Client: A phenylalanine near the N-terminus stands out in this site on my target, an HTH cro/C1-type domain-containing protein. The binder is an antibody Fv.

Target: MNMFNPPHPGEFIKEVFLEPYGISYRTVAAKLKVSPSTFQRLIKQQSNVTPEMALRLSKTLGRSPESWLIMQDNYNLWQAKQNLNIDEVEKLAIPV

Starting design: VH: QVQLQQSGPRLVRPSQTLSLTCAISGDSITNSSVGWSWIRQSPSRGLEWLGRTSYMGIWYNKYAVSVESRITVNPDTSRNQFTLQLNSVTPEDTALYYCARERAGDRWGVHFDYWGQGTLVTVSS VL: QSALTQPASVSGSPGQSITISCTGTSSDVELIGNVHWYQQHPDKAPKVLLYEDKNRPSGVSSRFSGSKSGNTASLTISGLQAEDQADYHCQSQGKSRREVFGGGTKLTVL

Co-folded model of the target and the binder:
């Protein structure tokens, strides 16, 4: 799915699930069964959503595990487009 | 063709809530490839982006820091429209308000490719 | 104060070329590869003129061109015409995916 201006999953969780309801990161970490520091790194965008974390997030916060992974991939792709000089990368000519 | 049609009152008293509507034709508000924004313009501030809503399986809102404590942007899928609600207005909120569609190109960032006609809102007693 | 700085006004004569600058004033503005320009005639909504530094939408004259060097983007209008008299705005994305406009430049064609 080509997501518009994709946020990092950590930013999304903070702004959709935590801030509107005043929910602490420690409360969510406890539900996820991860350490507060592990969850805080995700919220601070200092770690990626792994398949295991996607399963935990899906159970605790909803959405499919695939939706969480796709959000991370779209963010990473968006960041890569900012930093990569794609014009230097060449097409491979494939005979038809 | 995408068209954005604005409506709403043009005079609002201080401390009240400014409310504007943007009706979309030629696109769906649930188009996940775009965002839906409010922008205002005044002689003293120029163009000022206020906020957006975007559909990512659920609605994701982002607001400018200057107004984030007072603003809400609400989608309405049944009417294919979105609204601006700005609480506790002052005369400094007097401006020409636009809705706009955001889209990404091939690189990072977004630009506003379709704009509403503009609504001049005056905040005075 | 805007994180994007434009000159308040620029003037030129018909047939001349002019350049309008847009400079990031802090590390909070991401200018690499994504400065957008809008033309706004009086009493009309802005219209996208260039996106992603230099790309022209369909219907925009090739007299409008864009470039970027360091932390400054530039809009160049060649062969000035009276109809080019308008306000010009630059825009980019700030931190946390918040959009930022420059202060605007009024172009007068003398």
């Amino acid at each position: 799915m080509n997501m518009f201006n994709p946020p990092h999953p950590g930013e999304f969780i903070k702004e959709v699930f935590l801030e509107p309801y005043g929910i602490s990161y420690r409360t969510v970490a406890a539900k996820l069964k991860v350490s507060p520091s592990t969850f805080q790194r995700l919220i601070k965008q200092q770690s990626n959503v792994t398949p295991e974390m996607a399963l935990r997030l899906s159970k605790t916060l909803g959405r499919s595990p695939e939706s969480w992974l796709i959000m991370q991939d779209n963010y990473n792709l968006w960041q890569a487009k900012q930093n990569l000089n794609i014009d230097e990368v060449e097409k491979l000519a494939i005979p038809v | 063709q995408v068209q954005l049609q604005q409506s709403g009152p043009r005079l609002v008293r201080p401390s009240q809530t400014l409310s504007l509507t943007c009706a979309i034709s030629g696109d769906s508000i649930t188009n996940s490839s775009v965002g839906w924004s409010w922008i205002r313009q005044s002689p003293s501030r120029g163009l000022e982006w206020l906020g957006r809503t975007s559909y990512m399986g659920i609605w994701y809102n982002k607001y400018a820091v200057s107004v984030e404590s007072r603003i809400t942007v609400n989608p309405d899928t049944s009417r294919n429209q979105f609204t601006l609600q700005l609480n506790s207005v002052t005369p400094e909120d007097t401006a020409l308000y636009y809705c706009a569609r955001e889209r990404a190109g091939d690189r990072w960032g977004v630009h506003f490719d379709y704009w509403g006609q503009g609504t001049l809102v005056t905040v005075s007693s | 104060q805007s994180a994007l700085t434009q000159p308040a006004s620029v003037s030129g004569s018909p047939g001349q070329s002019i350049t309008i600058s847009c400079t990031g004033t802090s590390s909070d503005v991401e200018l690499i590869g994504n400065v957008h320009w809008y033309q706004q005639h009086p009493d009309k909504a802005p219209k996208v003129l260039l996106y992603e530094d230099k790309n022209r939408p369909s219907g925009v004259s090739s007299r409008f061109s864009g470039s970027k060097s360091g932390n400054t983007a530039s809009l160049t209008i060649s062969g000035l015409q009276a109809e080019d008299q308008a306000d010009y705005h630059c825009q980019s994305q700030g931190k946390s995916r918040r959009e930022v406009f420059g202060g605007g430049t009024k172009l007068t064609v003398l």

Consultant: That is F4, in a loop. Binder residues carry H: or L: for the heavy or light chain, target residues have no prefix, and numbering is sequential along each chain. All structures and binding effects here are computed predictions, not experimental measurements. Each mutant is compared with the reference, the best design so far.

Client: What does L:S96N in CDR-L3 do?

Consultant: It is predicted to be neutral. Serine and asparagine both only graze E11, which suggests a peripheral position. The starting design remains the reference.

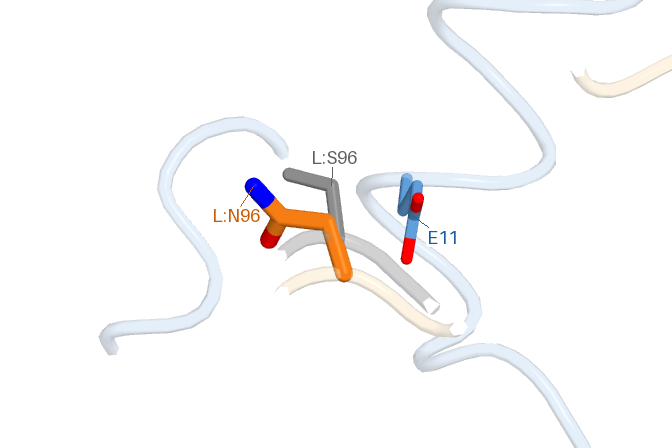
L:S96N beside target E11, with the old side chain gray, the new one orange and target residues blue. Here and below, any dashes link polar atoms that lie close in one sampled model; the text goes by what most predictions agree on, which may be fewer bonds.

Client: And H:S32K in CDR-H1 with H:Y60H in CDR-H2?

Consultant: Predicted binding is weaker. In the reference, H:S32 and F4 share a backbone hydrogen bond, while H:Y60 lies against P7, F12, E15 and V16 and hydrogen-bonds to E15. Histidine may cover that patch less well, but the mutant cannot be placed reliably, and either change could be responsible.

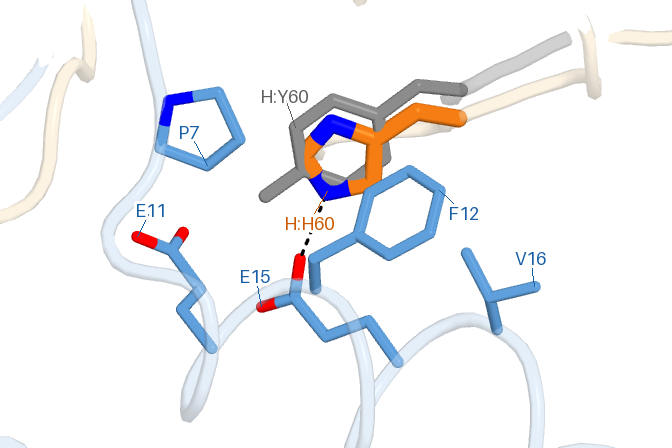
H:Y60H with target P7, E11, F12, E15 and V16.

Client: What about H:V34A with H:M56D, in the same two loops?

Consultant: The pair is predicted to be damaging. H:V34 only brushes F4, whereas H:M56 rests on M3 and P7. A carboxylate would plausibly suit those nonpolar neighbours poorly, though the mutant's pose is uncertain and neither change is isolated.

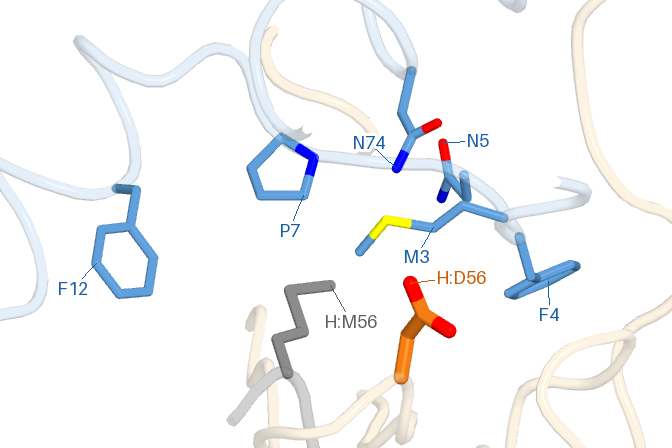
H:M56D near target M3, F4, P7 and F12.

Client: Suppose H:V34F comes alone?

Consultant: It is predicted to be tolerated, with no gain, so the reference stands. The larger ring still hardly reaches F4, although H:A104 now meets that residue.

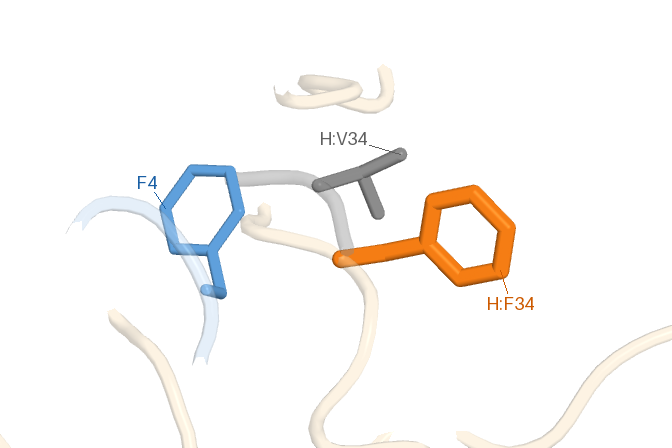
H:V34F beside target F4.

Client: How does H:G35I in CDR-H1 fare with L:R97Y in CDR-L3?

Consultant: This mutant is expected to be a weaker binder. L:R97 hydrogen-bonds to N5 and the P6 backbone, leans on P7 and forms a salt bridge with E11. Tyrosine cannot supply that charge, and isoleucine may crowd F4. Without a dependable pose, both explanations remain inferences.

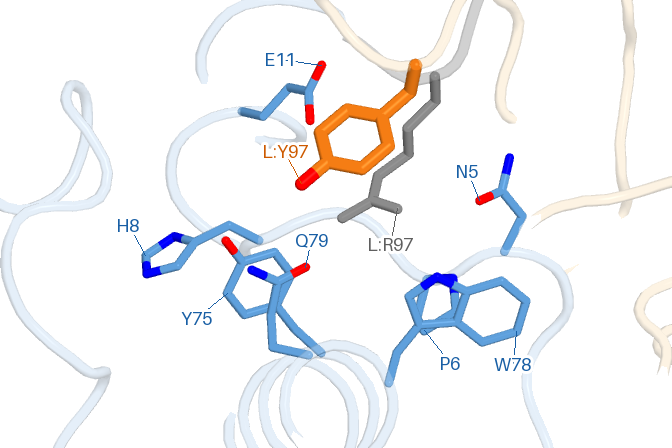
L:R97Y laid onto the reference pose, near target N5, P6, E11 and W78.

Client: What happens with H:G109D in CDR-H3?

Consultant: The modelled interaction gets much stronger, and this becomes the reference. Direct contacts hardly explain it, since glycine skims W78 and aspartate skims Q82. Nearby, however, backbone hydrogen bonds appear from H:A104 and H:G105 to N2 and from H:R107 to Q82, while H:A104 leaves W78 and H:W108 leaves Q82. The loop may be settling differently.

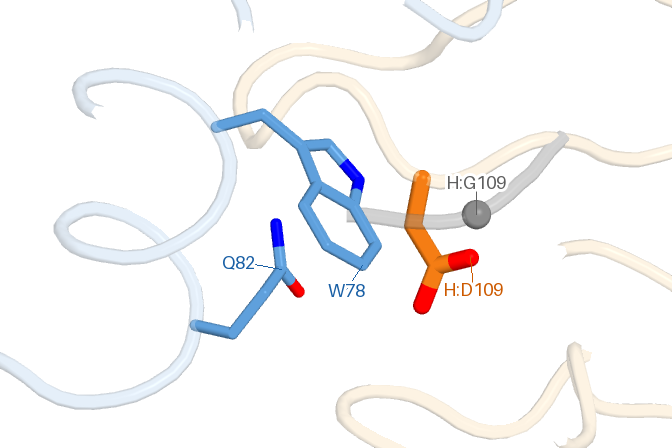
H:G109D with target W78 and Q82.

Client: And H:A104N in that loop?

Consultant: It is predicted to be advantageous and is carried forward. Alanine's backbone hydrogen bond to N2 gives way to bonds from asparagine to the backbone of M3 and N5. An amide can both donate and accept hydrogen bonds, which probably suits this stretch of target loop. H:S32 and H:S33 also gain bonds to the F4 and N2 backbone, while H:G105 loses its bond to N2.

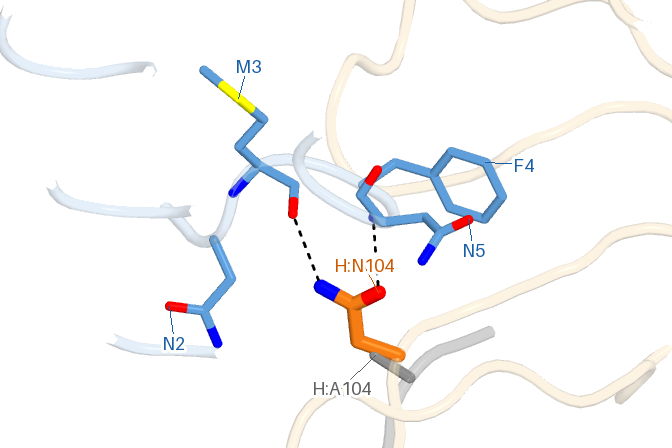
H:A104N alongside target N2, M3, F4 and N5.

Client: What does removing a hydroxyl with H:Y60F do?

Consultant: The change is predicted to be neutral, so tyrosine stays. Phenylalanine loses the E15 hydrogen bond and the V16 contact, but still covers P7, F12 and E15 and adds E11. The ring appears to matter more than the hydroxyl.

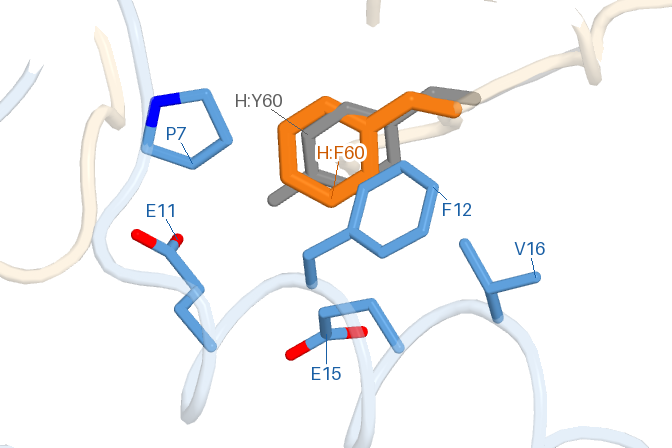
H:Y60F with target P7, E11, F12, E15 and V16.

Client: And adding a methyl with H:G35A?

Consultant: That is predicted to be tolerated, but is not kept. Alanine meets F4 more fully than glycine does, while H:S54 loses its F4 contact, so the effects may cancel.

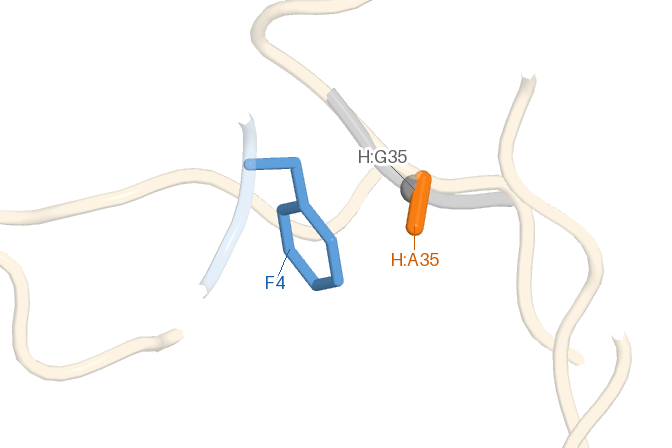
H:G35A beside target F4.

Client: How about H:W108G in CDR-H3?

Consultant: Predicted binding is weaker. The tryptophan spreads across N2, P6, N74, L77, W78 and K81, whereas glycine makes only glancing contact with N5 and W78. Hydrogen bonds from H:R107 and L:N34 to Q82 also disappear. Losing the broad indole surface is the likely cost.

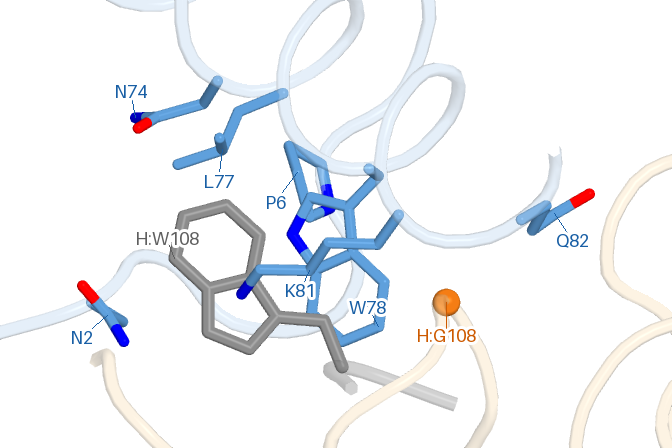
H:W108G among target N2, P6, N74, L77, W78, K81 and Q82.

Client: What if that loop takes H:N104I and H:R107Y together?

Consultant: They are predicted to be strongly deleterious. Isoleucine cannot reproduce asparagine's side-chain bonds to the M3 and N5 backbone, and tyrosine might disturb the backbone bond from H:R107 to Q82. No reliable arrangement emerges, and the blame cannot be divided.

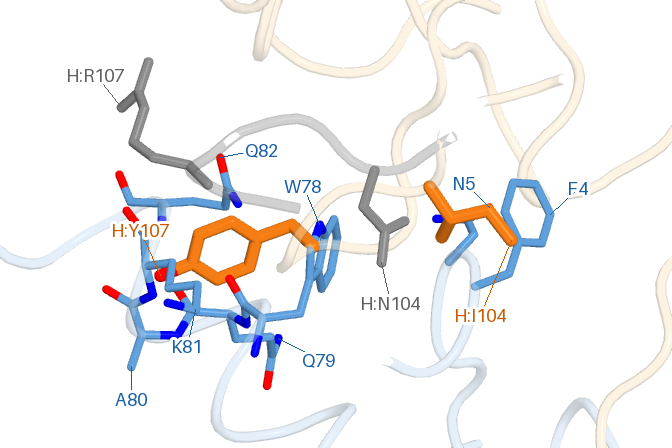
H:N104I and H:R107Y laid onto the reference pose, near target F4, N5, W78 and Q82.

Client: Back in CDR-H1, what about H:G35K?

Consultant: A much weaker binder is expected. Its pose is unresolved, but a spot beside F4 that accepts glycine or alanine probably has little room for a long, charged side chain. Crowding would also fit the earlier mutant containing H:G35I.

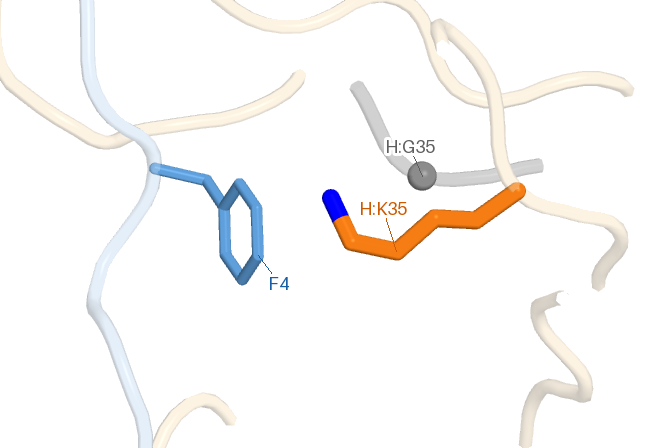
H:G35K beside target F4.

Client: And H:E102W in CDR-H3?

Consultant: The modelled interaction gets much weaker. Glutamate lies against F4 in the reference, and tryptophan may simply be too bulky for that space. The mutant's structure is too uncertain to confirm this.

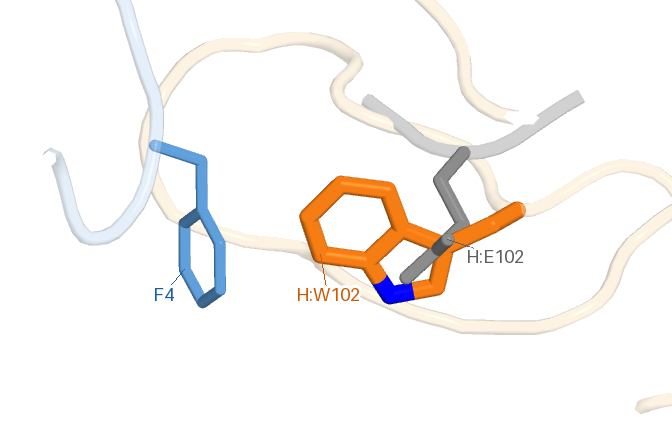
H:E102W beside target F4.

Client: What comes of H:I58V in CDR-H2 with L:I32Q in CDR-L1?

Consultant: The combination is predicted to be damaging. H:I58 sits against F12 and V16, which the shorter valine scarcely reaches. L:I32 has no consistent target contact, and glutamine there only grazes Q82, while L:N34 loses its bond to Q82. Looser hydrophobic packing is plausible, but either change could contribute.

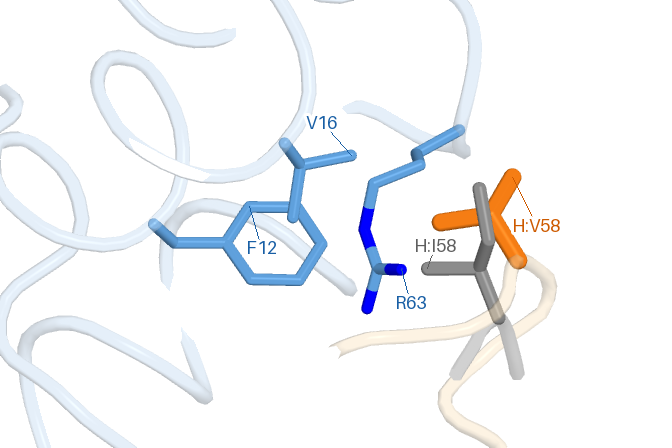
H:I58V with target F12, V16 and R63.

Client: And H:I58R alone?

Consultant: Predicted binding is far weaker. No trustworthy pose is available, but arginine would bring a positive charge to nonpolar F12 and V16, close to the target's own R63. Both mutants at this position are consistent with a need for a hydrophobic side chain that fills the space.

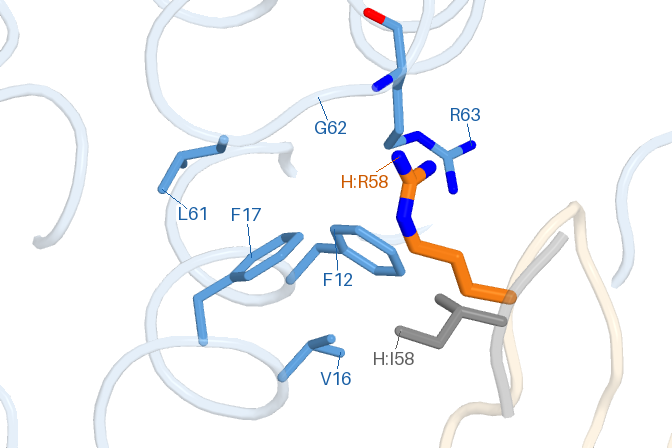
H:I58R laid onto the reference pose, near target F12, V16, F17 and R63.

Client: What about H:M56V in CDR-H2 with H:V110N in CDR-H3?

Consultant: This pair is predicted to be highly deleterious. Valine at H:56 keeps M3, F12 and the backbone bond to R63, but loses P7. Asparagine at H:110 still contacts F4 and N5 and even adds a hydrogen bond to N5, while bonds to N2 and Q82 vanish elsewhere. Shorter reach or a polar group buried beside F4 might outweigh the new bond.

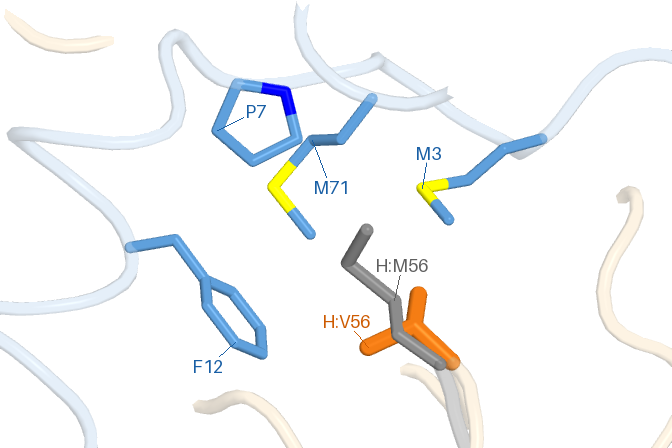
H:M56V with target M3, P7, F12 and M71.

Client: How do H:E102I and H:D109G fare together in CDR-H3?

Consultant: They are predicted to be beneficial, and the mutant becomes the reference. Isoleucine meets F4 as glutamate does, and a nonpolar side chain plausibly suits the ring better. H:D109 has no lasting target contact by now, and the restored glycine skims W78. H:N104 gains F4 and W78, H:W108 trades N2 and P6 for Q82, and H:R107 loses its Q82 bond. Neither change can take sole credit, but the aspartate's earlier advantage may depend on its surroundings.

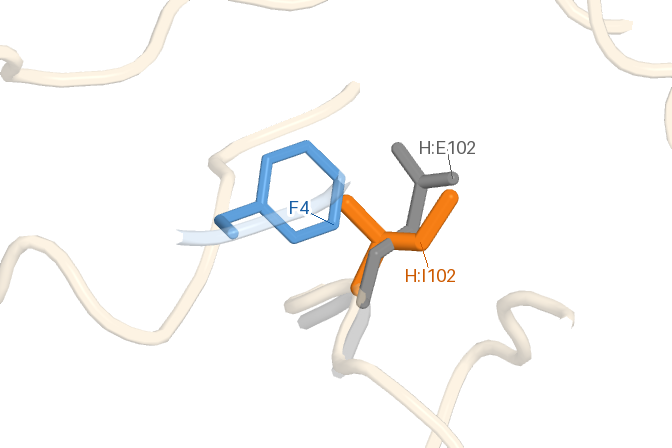
H:E102I beside target F4.

Client: And H:Y60E in CDR-H2 with H:V110I in CDR-H3?

Consultant: That mutant is expected to be a much weaker binder. Glutamate loses F12 and only brushes P7, E15 and V16, while isoleucine keeps F4 and N5 but loses W78. Replacing a ring with a negative charge near E11 and E15 is a likely cause, though it is not isolated.

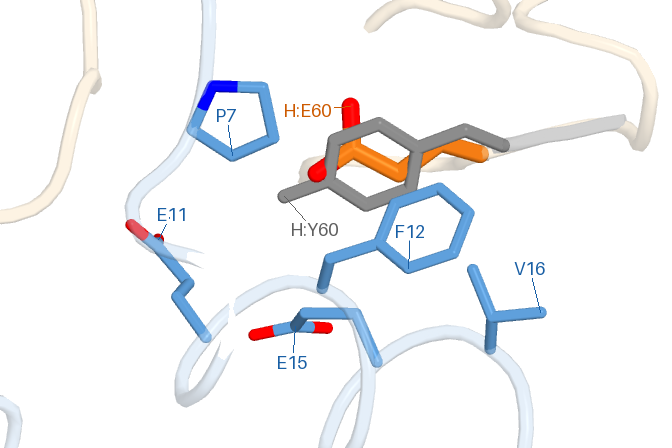
H:Y60E with target P7, E11, F12, E15 and V16.

Client: Which design comes out best overall?

Consultant: The one that differs from the start by H:E102I and H:A104N, with H:109 back to glycine. Its predicted binding is far stronger than the starting design's, and its interface is modelled with confidence.

Final design: VH: QVQLQQSGPRLVRPSQTLSLTCAISGDSITNSSVGWSWIRQSPSRGLEWLGRTSYMGIWYNKYAVSVESRITVNPDTSRNQFTLQLNSVTPEDTALYYCARIRNGDRWGVHFDYWGQGTLVTVSS VL: QSALTQPASVSGSPGQSITISCTGTSSDVELIGNVHWYQQHPDKAPKVLLYEDKNRPSGVSSRFSGSKSGNTASLTISGLQAEDQADYHCQSQGKSRREVFGGGTKLTVL

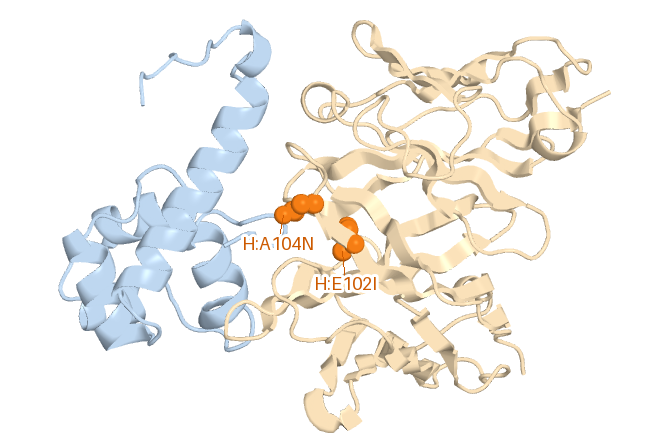
The final complex, with the target pale blue, the binder pale orange and side chains that differ from the start as orange spheres.

Client: So what does this target want from a binder?

Consultant: The predictions favor enclosing F4 with moderately sized nonpolar side chains, H:I102 and H:V110, alongside H:R52 and H:S54, with glycine or alanine at H:35. They also favor hydrogen bonds to the surrounding target backbone, from an amide at H:104 and from H:S32 and H:S33.

The preferred cover for P7, F12 and V16 is hydrophobic H:M56 and H:I58 with tyrosine or phenylalanine at H:60, while H:W108 offers a broad ring to W78, K81 and Q82. Positive H:K62 pairs with E11 and E15, L:R97 pairs with E11, and L:Q93 hydrogen-bonds to N5.

The predictions argue against bulky residues at H:35, tryptophan at H:102, arginine at H:58 and stripping the ring from H:108. Less certainly, since the evidence comes from paired changes, they also disfavor acids at H:56 or H:60, shorter side chains at H:56 or H:58, and losing the amide at H:104 or the charge at L:97.